Researcher: The target is a lipid/polyisoprenoid-binding YceI-like domain-containing protein from Chryseobacterium: MKKFFFLFLLFLIISIHGQEKVLLNKGKITIPIGQKIILQPEIRNNTIIGFTMIQDQKTSDSIDLMEMFKNLERDKITDNSIEMTFSEAHMMNNPIFVLITVQKTGKKMNFKAKMRLKGSSSYRSTSIMPVISNATSVEQWKDPIDSIILYDFELEPVKK

The starting design is an 88-residue minibinder: MSDKEKKRKVLEAYIAVPPDDKEALEEIKRMVAELAKKEGIDPKDVSIKVMSKEELIKEMAEKGGGPRARIMLYDKHDVFAVISEVEQ

The predicted pose of the binder on its target:
Amino acid sequence: MKKFFFLFLLFLIISIHGQEKVLLNKGKITIPIGQKIILQPEIRNNTIIGFTMIQDQKTSDSIDLMEMFKNLERDKITDNSIEMTFSEAHMMNNPIFVLITVQKTGKKMNFKAKMRLKGSSSYRSTSIMPVISNATSVEQWKDPIDSIILYDFELEPVKK
Amino acid sequence: MSDKEKKRKVLEAYIAVPPDDKEALEEIKRMVAELAKKEGIDPKDVSIKVMSKEELIKEMAEKGGGPRARIMLYDKHDVFAVISEVEQ
């Protein structure tokens, strides 16, 4: 009976789709491209030691950054949330890849990142600018990235 | 000769702040300088242009995305900054 071949193919398809989820491991986040998440951090001594997933959803195919800039909302709420979007995007007709962060801890947030270029088997480091509370921060790469690891999150008081 | 023509990086910073918010402008300039140092970019290759929010949006629309950019939007404080790394 040749029906075993069709079952094997179905199993492979299911296995591939099961690898597209956001992973939270203590203070480390792995985000596949095309995801928007809202997290609640667990903070100890100005270090984020863990995250709770509040919301997880897929992004649209490509984010229109100019449209996003035009529709920014003012918000002074300090509810301790961290929203991150890792997605394909475009500015005018230029395709790009973005990490968009809006965090509301009331403190400046620093973290490290490693990104995996599409077609690569390994991650490489990329610098991230500090994220100011309640601002919209966008990190932008031209090269296709299909996964990003964020780690070593630290919060620092705003200095005068 | 071709081995010595490696592309160098420049930083182009486009900053829009309220006219009376000198602290915001200086903070962003400081962040740009720190980024240049972190990326090994010569200070003379850092260009800072201060403009209105409307002019900044127009510049972003005309230039599109760069190869590597960092965008900070402090809309609640009427501050916009686009900091791009461009190869020349």

How does it sit?

Modeller: All structures and binding outcomes here are computed predictions, not assay measurements. The binder's third strand pairs with the target, backbone to backbone: binder A69, I71 and L73 hydrogen-bond to target Q140, V138 and T136. Binder R68 and R70 form salt bridges with target E139. The binder's first helix rests against target M129, and its second against target F69, M91 and M92.

Researcher: What happens with R70V and I71P, in the third strand?

Modeller: The variant is predicted to bind far worse. Binder R70 originally meets target S127, M129 and E139, while I71 lies against target F69 and V138. No reliable placement emerges afterward. Losing the charge and a backbone NH could both matter, but this step cannot separate them.

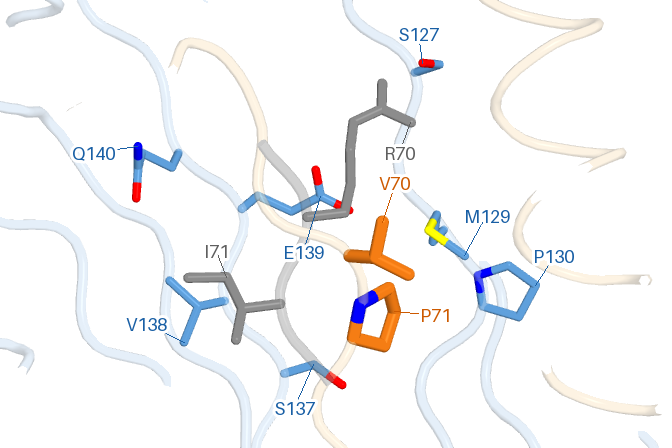
R70V and I71P, overlaid on the earlier pose near target S127, V138 and E139, with old side chains gray, new ones orange and target residues blue. Dashes in these pictures mark polar contacts in a single prediction; some don't hold up in repeat predictions, and the text doesn't count them.

Researcher: And Y74L, further along that strand?

Modeller: Predicted binding is about the same. Both side chains touch target I132, suggesting that this contact needs no aromatic ring. The swap is not kept.

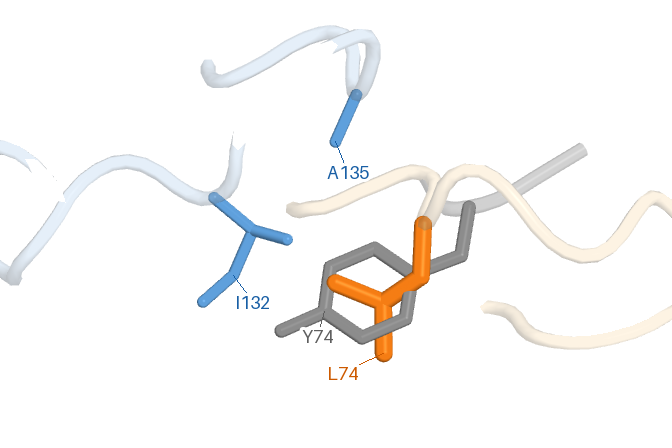
Y74L beside target I132 and A135.

Researcher: What about G65E, in the loop before the strand?

Modeller: It is predicted to bind about as well. Glycine only grazes target Q140, whereas glutamate hydrogen-bonds to the target backbone from M91 to N94 and touches I96. Lost contacts elsewhere, including binder M60 with target M91, may offset this. Glycine stays.

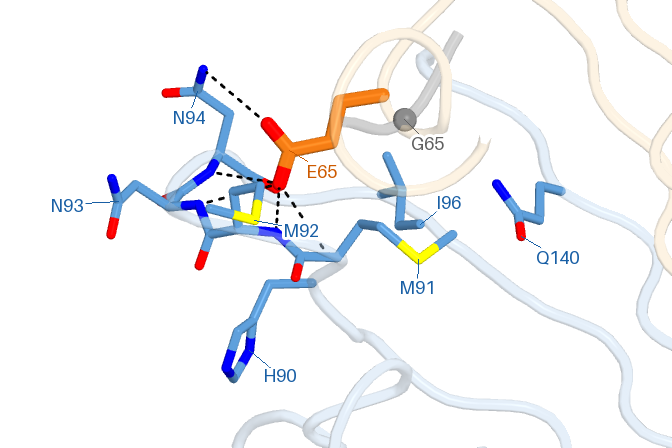
G65E near target M91, M92, N94 and I96.

Researcher: Suppose R68M in the strand comes with K76L in the following loop?

Modeller: That pair is predicted to bind far worse. Binder R68 engages target S127, E139 and W141, but methionine merely brushes target Q140, and neighbouring backbone bonds to target Q140 and K142 vanish. Binder position 76 hardly contacts anything either way, so the lost arginine is the likelier cause, though it is not isolated.

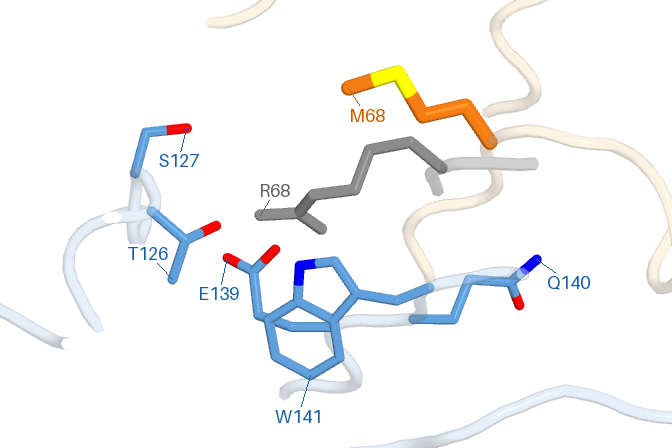
R68M near target S127, E139 and W141.

Researcher: How does M60K, in the second helix, fare with Y74L?

Modeller: Together they are predicted to bind worse. Lysine gives up most of methionine's packing against target F69 and M91, while binder L74 touches target I132 and A135. Since Y74L alone is neutral, placing a charge beside that oily patch is probably the cost.

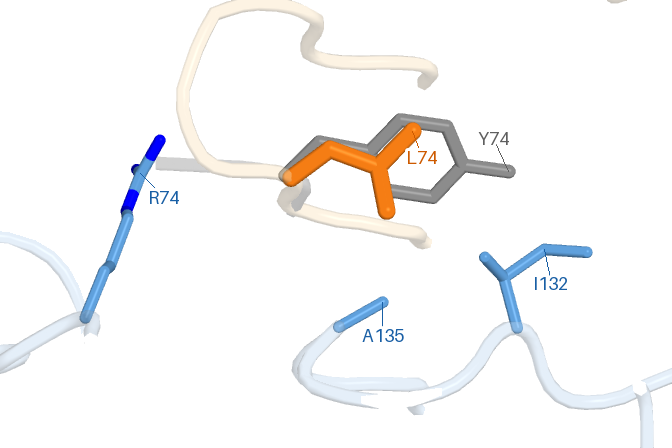
Y74L with target R74, I132 and A135.

Researcher: And M60I alone?

Modeller: It is predicted to bind better, and becomes the parent sequence. Isoleucine keeps the contact with target M91, though here not F69, and binder R70 gains packing against target E139. A branched hydrophobic residue may suit the patch, but the contacts do not clearly explain the gain.

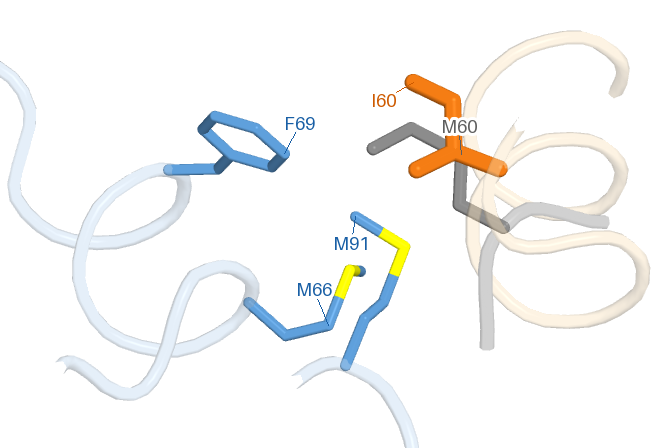
M60I near target M66, F69 and M91.

Researcher: What does L35V do in the first helix?

Modeller: The design is predicted to bind worse. Valine still touches target M129, as leucine does, but binder M31 loses its contact there. The shorter side chain may change how the helix settles.

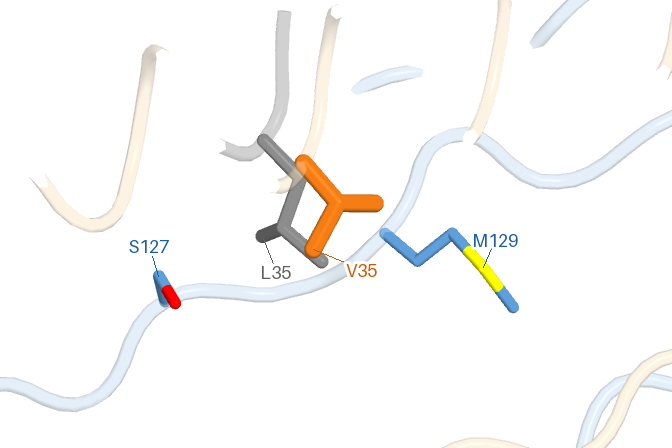
L35V beside target S127 and M129.

Researcher: What about E34D in that helix, with I71V?

Modeller: This step is also predicted to bind worse. Binder position 34 has no steady contact before or after, and V71 preserves the packing with target F69 and the backbone bond to V138. Binder M31, however, leaves target M129 and P130. Either shortening could be responsible.

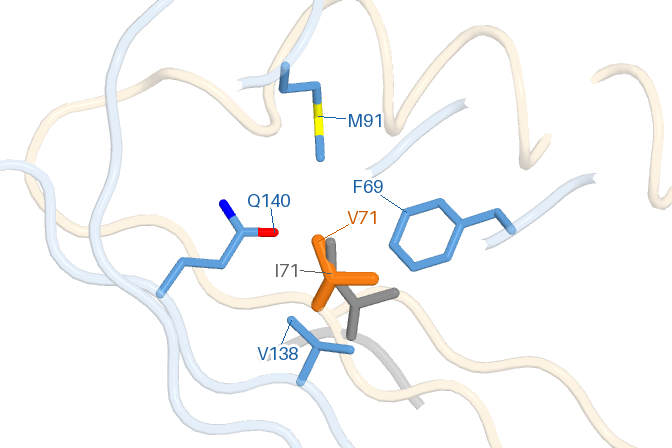
I71V near target F69 and V138.

Researcher: And R70H, in the paired strand?

Modeller: With histidine, the design is predicted to bind better, so the swap joins the parent sequence. Packing against target M129 and E139 persists, a hydrogen bond replaces the E139 salt bridge, and the bond to target S127 goes. Binder K38 also gains a bond to the backbone of target I128. A compact polar ring may let the first helix fit more closely.

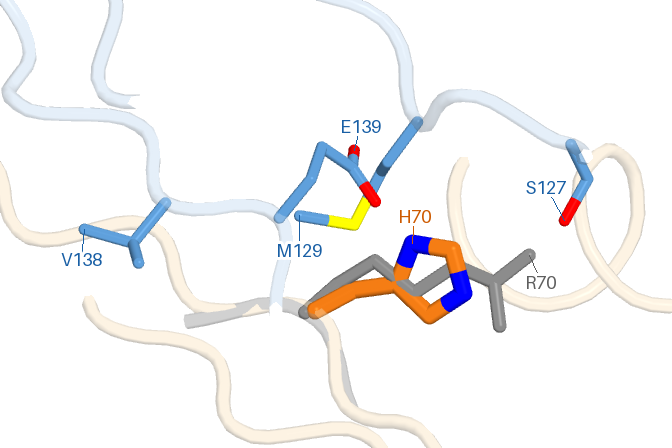
R70H among target S127, M129 and E139.

Researcher: What if the nearby arginine changes, with R68L?

Modeller: The result is predicted to bind far worse. Arginine hydrogen-bonds to target T126 and the backbones of S127 and Q140, pairs with E139 and lies against W141. Leucine has no charge or side-chain donors and only skims the site. This single swap points to that network's importance.

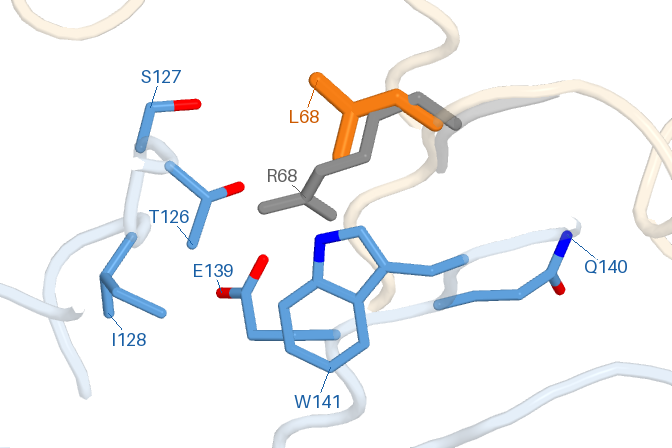
R68L near target T126, S127, E139 and W141.

Researcher: And A69V, next door?

Modeller: It too is predicted to bind far worse. Both residues pack against target Q140 and bond to its backbone, so these contacts leave the drop unexplained. There may be too little room for a branched side chain.

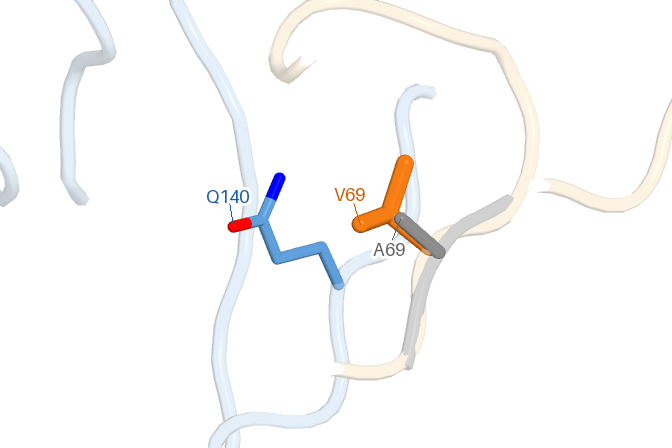
A69V beside target Q140.

Researcher: How do I71P and L73S fare together?

Modeller: They are predicted to bind far worse than the parent sequence. Serine keeps the backbone bond to target T136 but loses leucine's packing against target F69 and L72. Proline still touches target F69 and bonds to V138, although it has no NH to donate. Lost hydrophobic cover and a strained strand are both plausible causes.

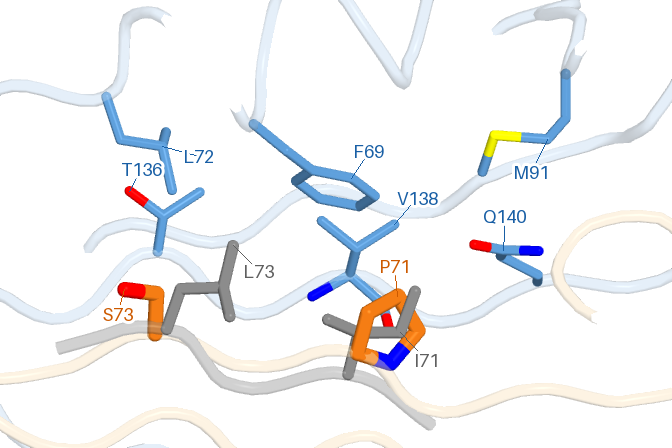
I71P and L73S with target F69, L72, T136 and V138.

Researcher: What does Y74W change?

Modeller: Predicted binding is essentially unchanged. Tyrosine here touches target N134 and A135, and tryptophan touches I132 and A135. The position seems to tolerate different bulky residues, and tyrosine stays.

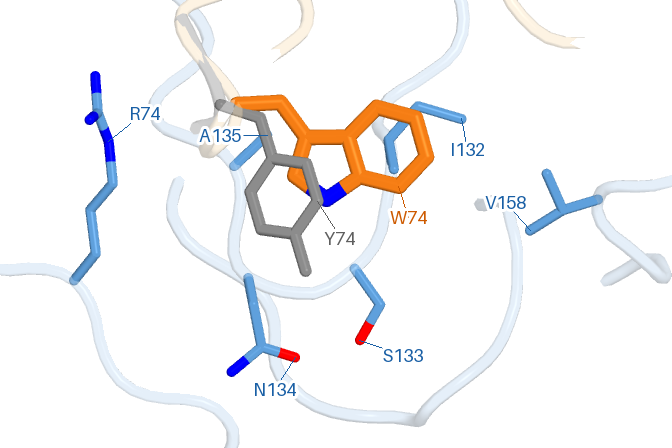
Y74W near target I132, N134 and A135.

Researcher: And E23Y, in the first helix?

Modeller: It is predicted to bind much the same, and is not carried forward. Glutamate touches target K160, while tyrosine finds no lasting partner, so that contact appears dispensable.

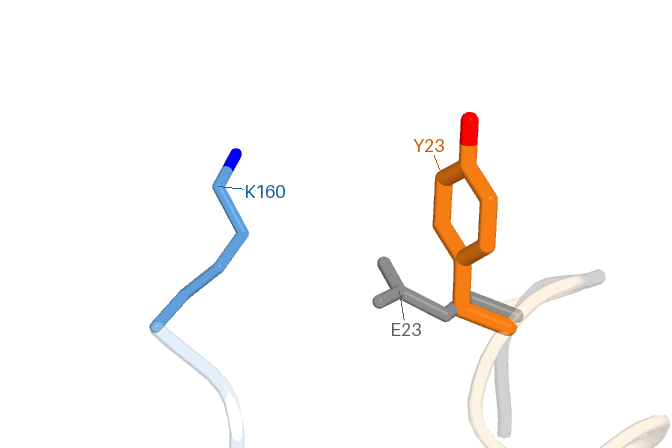
E23Y near target K160.

Researcher: What about I60M, restoring methionine, with G65L in the loop?

Modeller: This combination is predicted to bind better and becomes the parent sequence. Binder G65 offers a backbone bond to target K142; leucine instead nestles against target M91 and Q140. Binder position 60 goes from touching target F69 and M91 to F69 alone. The two side chains may share the hydrophobic patch, but neither swap can take sole credit.

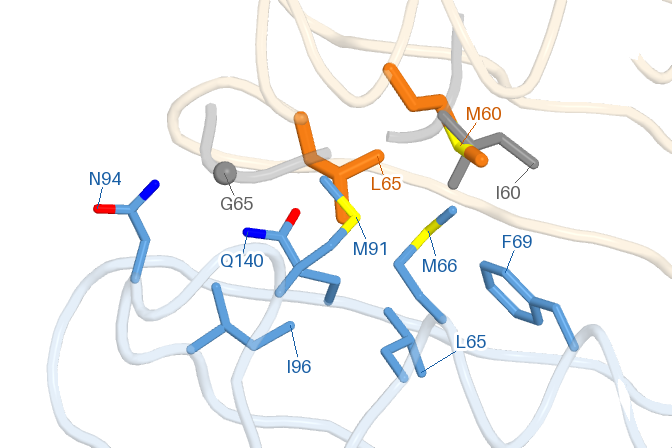
I60M and G65L near target F69, M91 and Q140.

Researcher: And G64F with P67Q, in the same loop?

Modeller: That variant is predicted to bind far worse. Phenylalanine reaches target M91, N94, I96 and Q140, where glycine makes little contact. But Q67 loses proline's backbone bond to target K142, and binder L65 and G66 lose contacts with target Q140. Replacing either flexible glycine or rigid proline could reshape the loop.

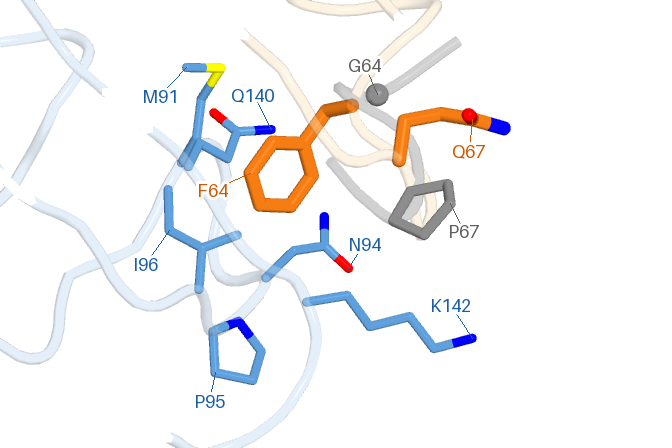
G64F and P67Q with target M91, I96, Q140 and K142.

Researcher: What comes of I71Y with K76R?

Modeller: The pair is predicted to bind worse. Tyrosine keeps isoleucine's contacts and adds target L65 and Q140, while binder position 76 goes from grazing target R74 to no steady contact. Binder M31, A61 and L65 lose packing with target M129, M92 and Q140, respectively. The larger ring may shift the binder, though its effect is not isolated.

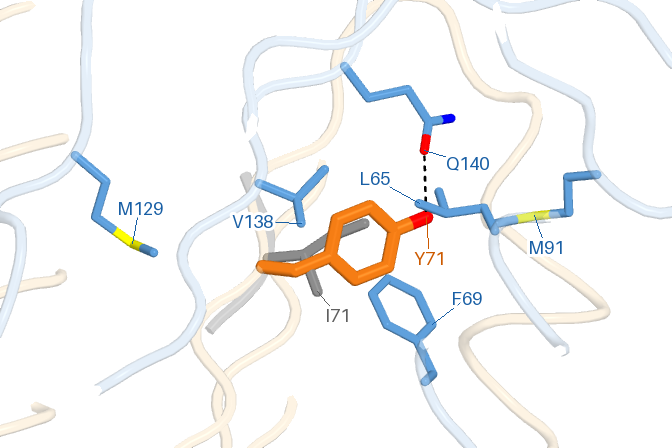
I71Y among target L65, F69, V138 and Q140.

Researcher: Which design comes out best overall?

Modeller: The one carrying G65L and R70H, with methionine back at position 60, which is predicted to bind far better than the start: MSDKEKKRKVLEAYIAVPPDDKEALEEIKRMVAELAKKEGIDPKDVSIKVMSKEELIKEMAEKGLGPRAHIMLYDKHDVFAVISEVEQ

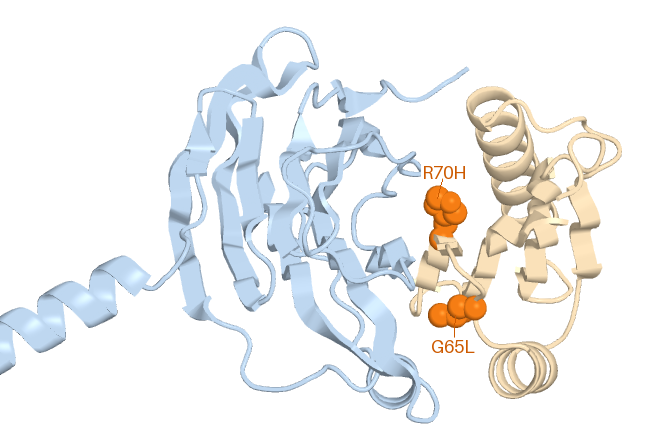
The final complex, with the target pale blue, the binder pale orange and the G65L and R70H side chains as orange spheres.

Researcher: What does this target want from a binder?

Modeller: The predictions favor a strand paired along target T136 to Q140. On the binder, that means arginine at 68 for the polar network around target E139, small alanine at 69, and histidine over arginine at 70. Binder I71 and L73 cover target F69 and look worth keeping, although they change only in paired swaps. Around the strand, the predictions favor hydrophobic residues at binder 60 and 65 for target F69 and M91, and binder M31 and L35 against target M129. Binder positions 23 and 74 appear tolerant.

They argue against replacing binder R68 with a nonpolar residue, putting valine at 69 or shortening L35. With less certainty, they also disfavor proline in the strand, lysine at 60 and changing G64 and P67 together. Added contacts at one residue do not ensure better predicted binding when others are lost around it.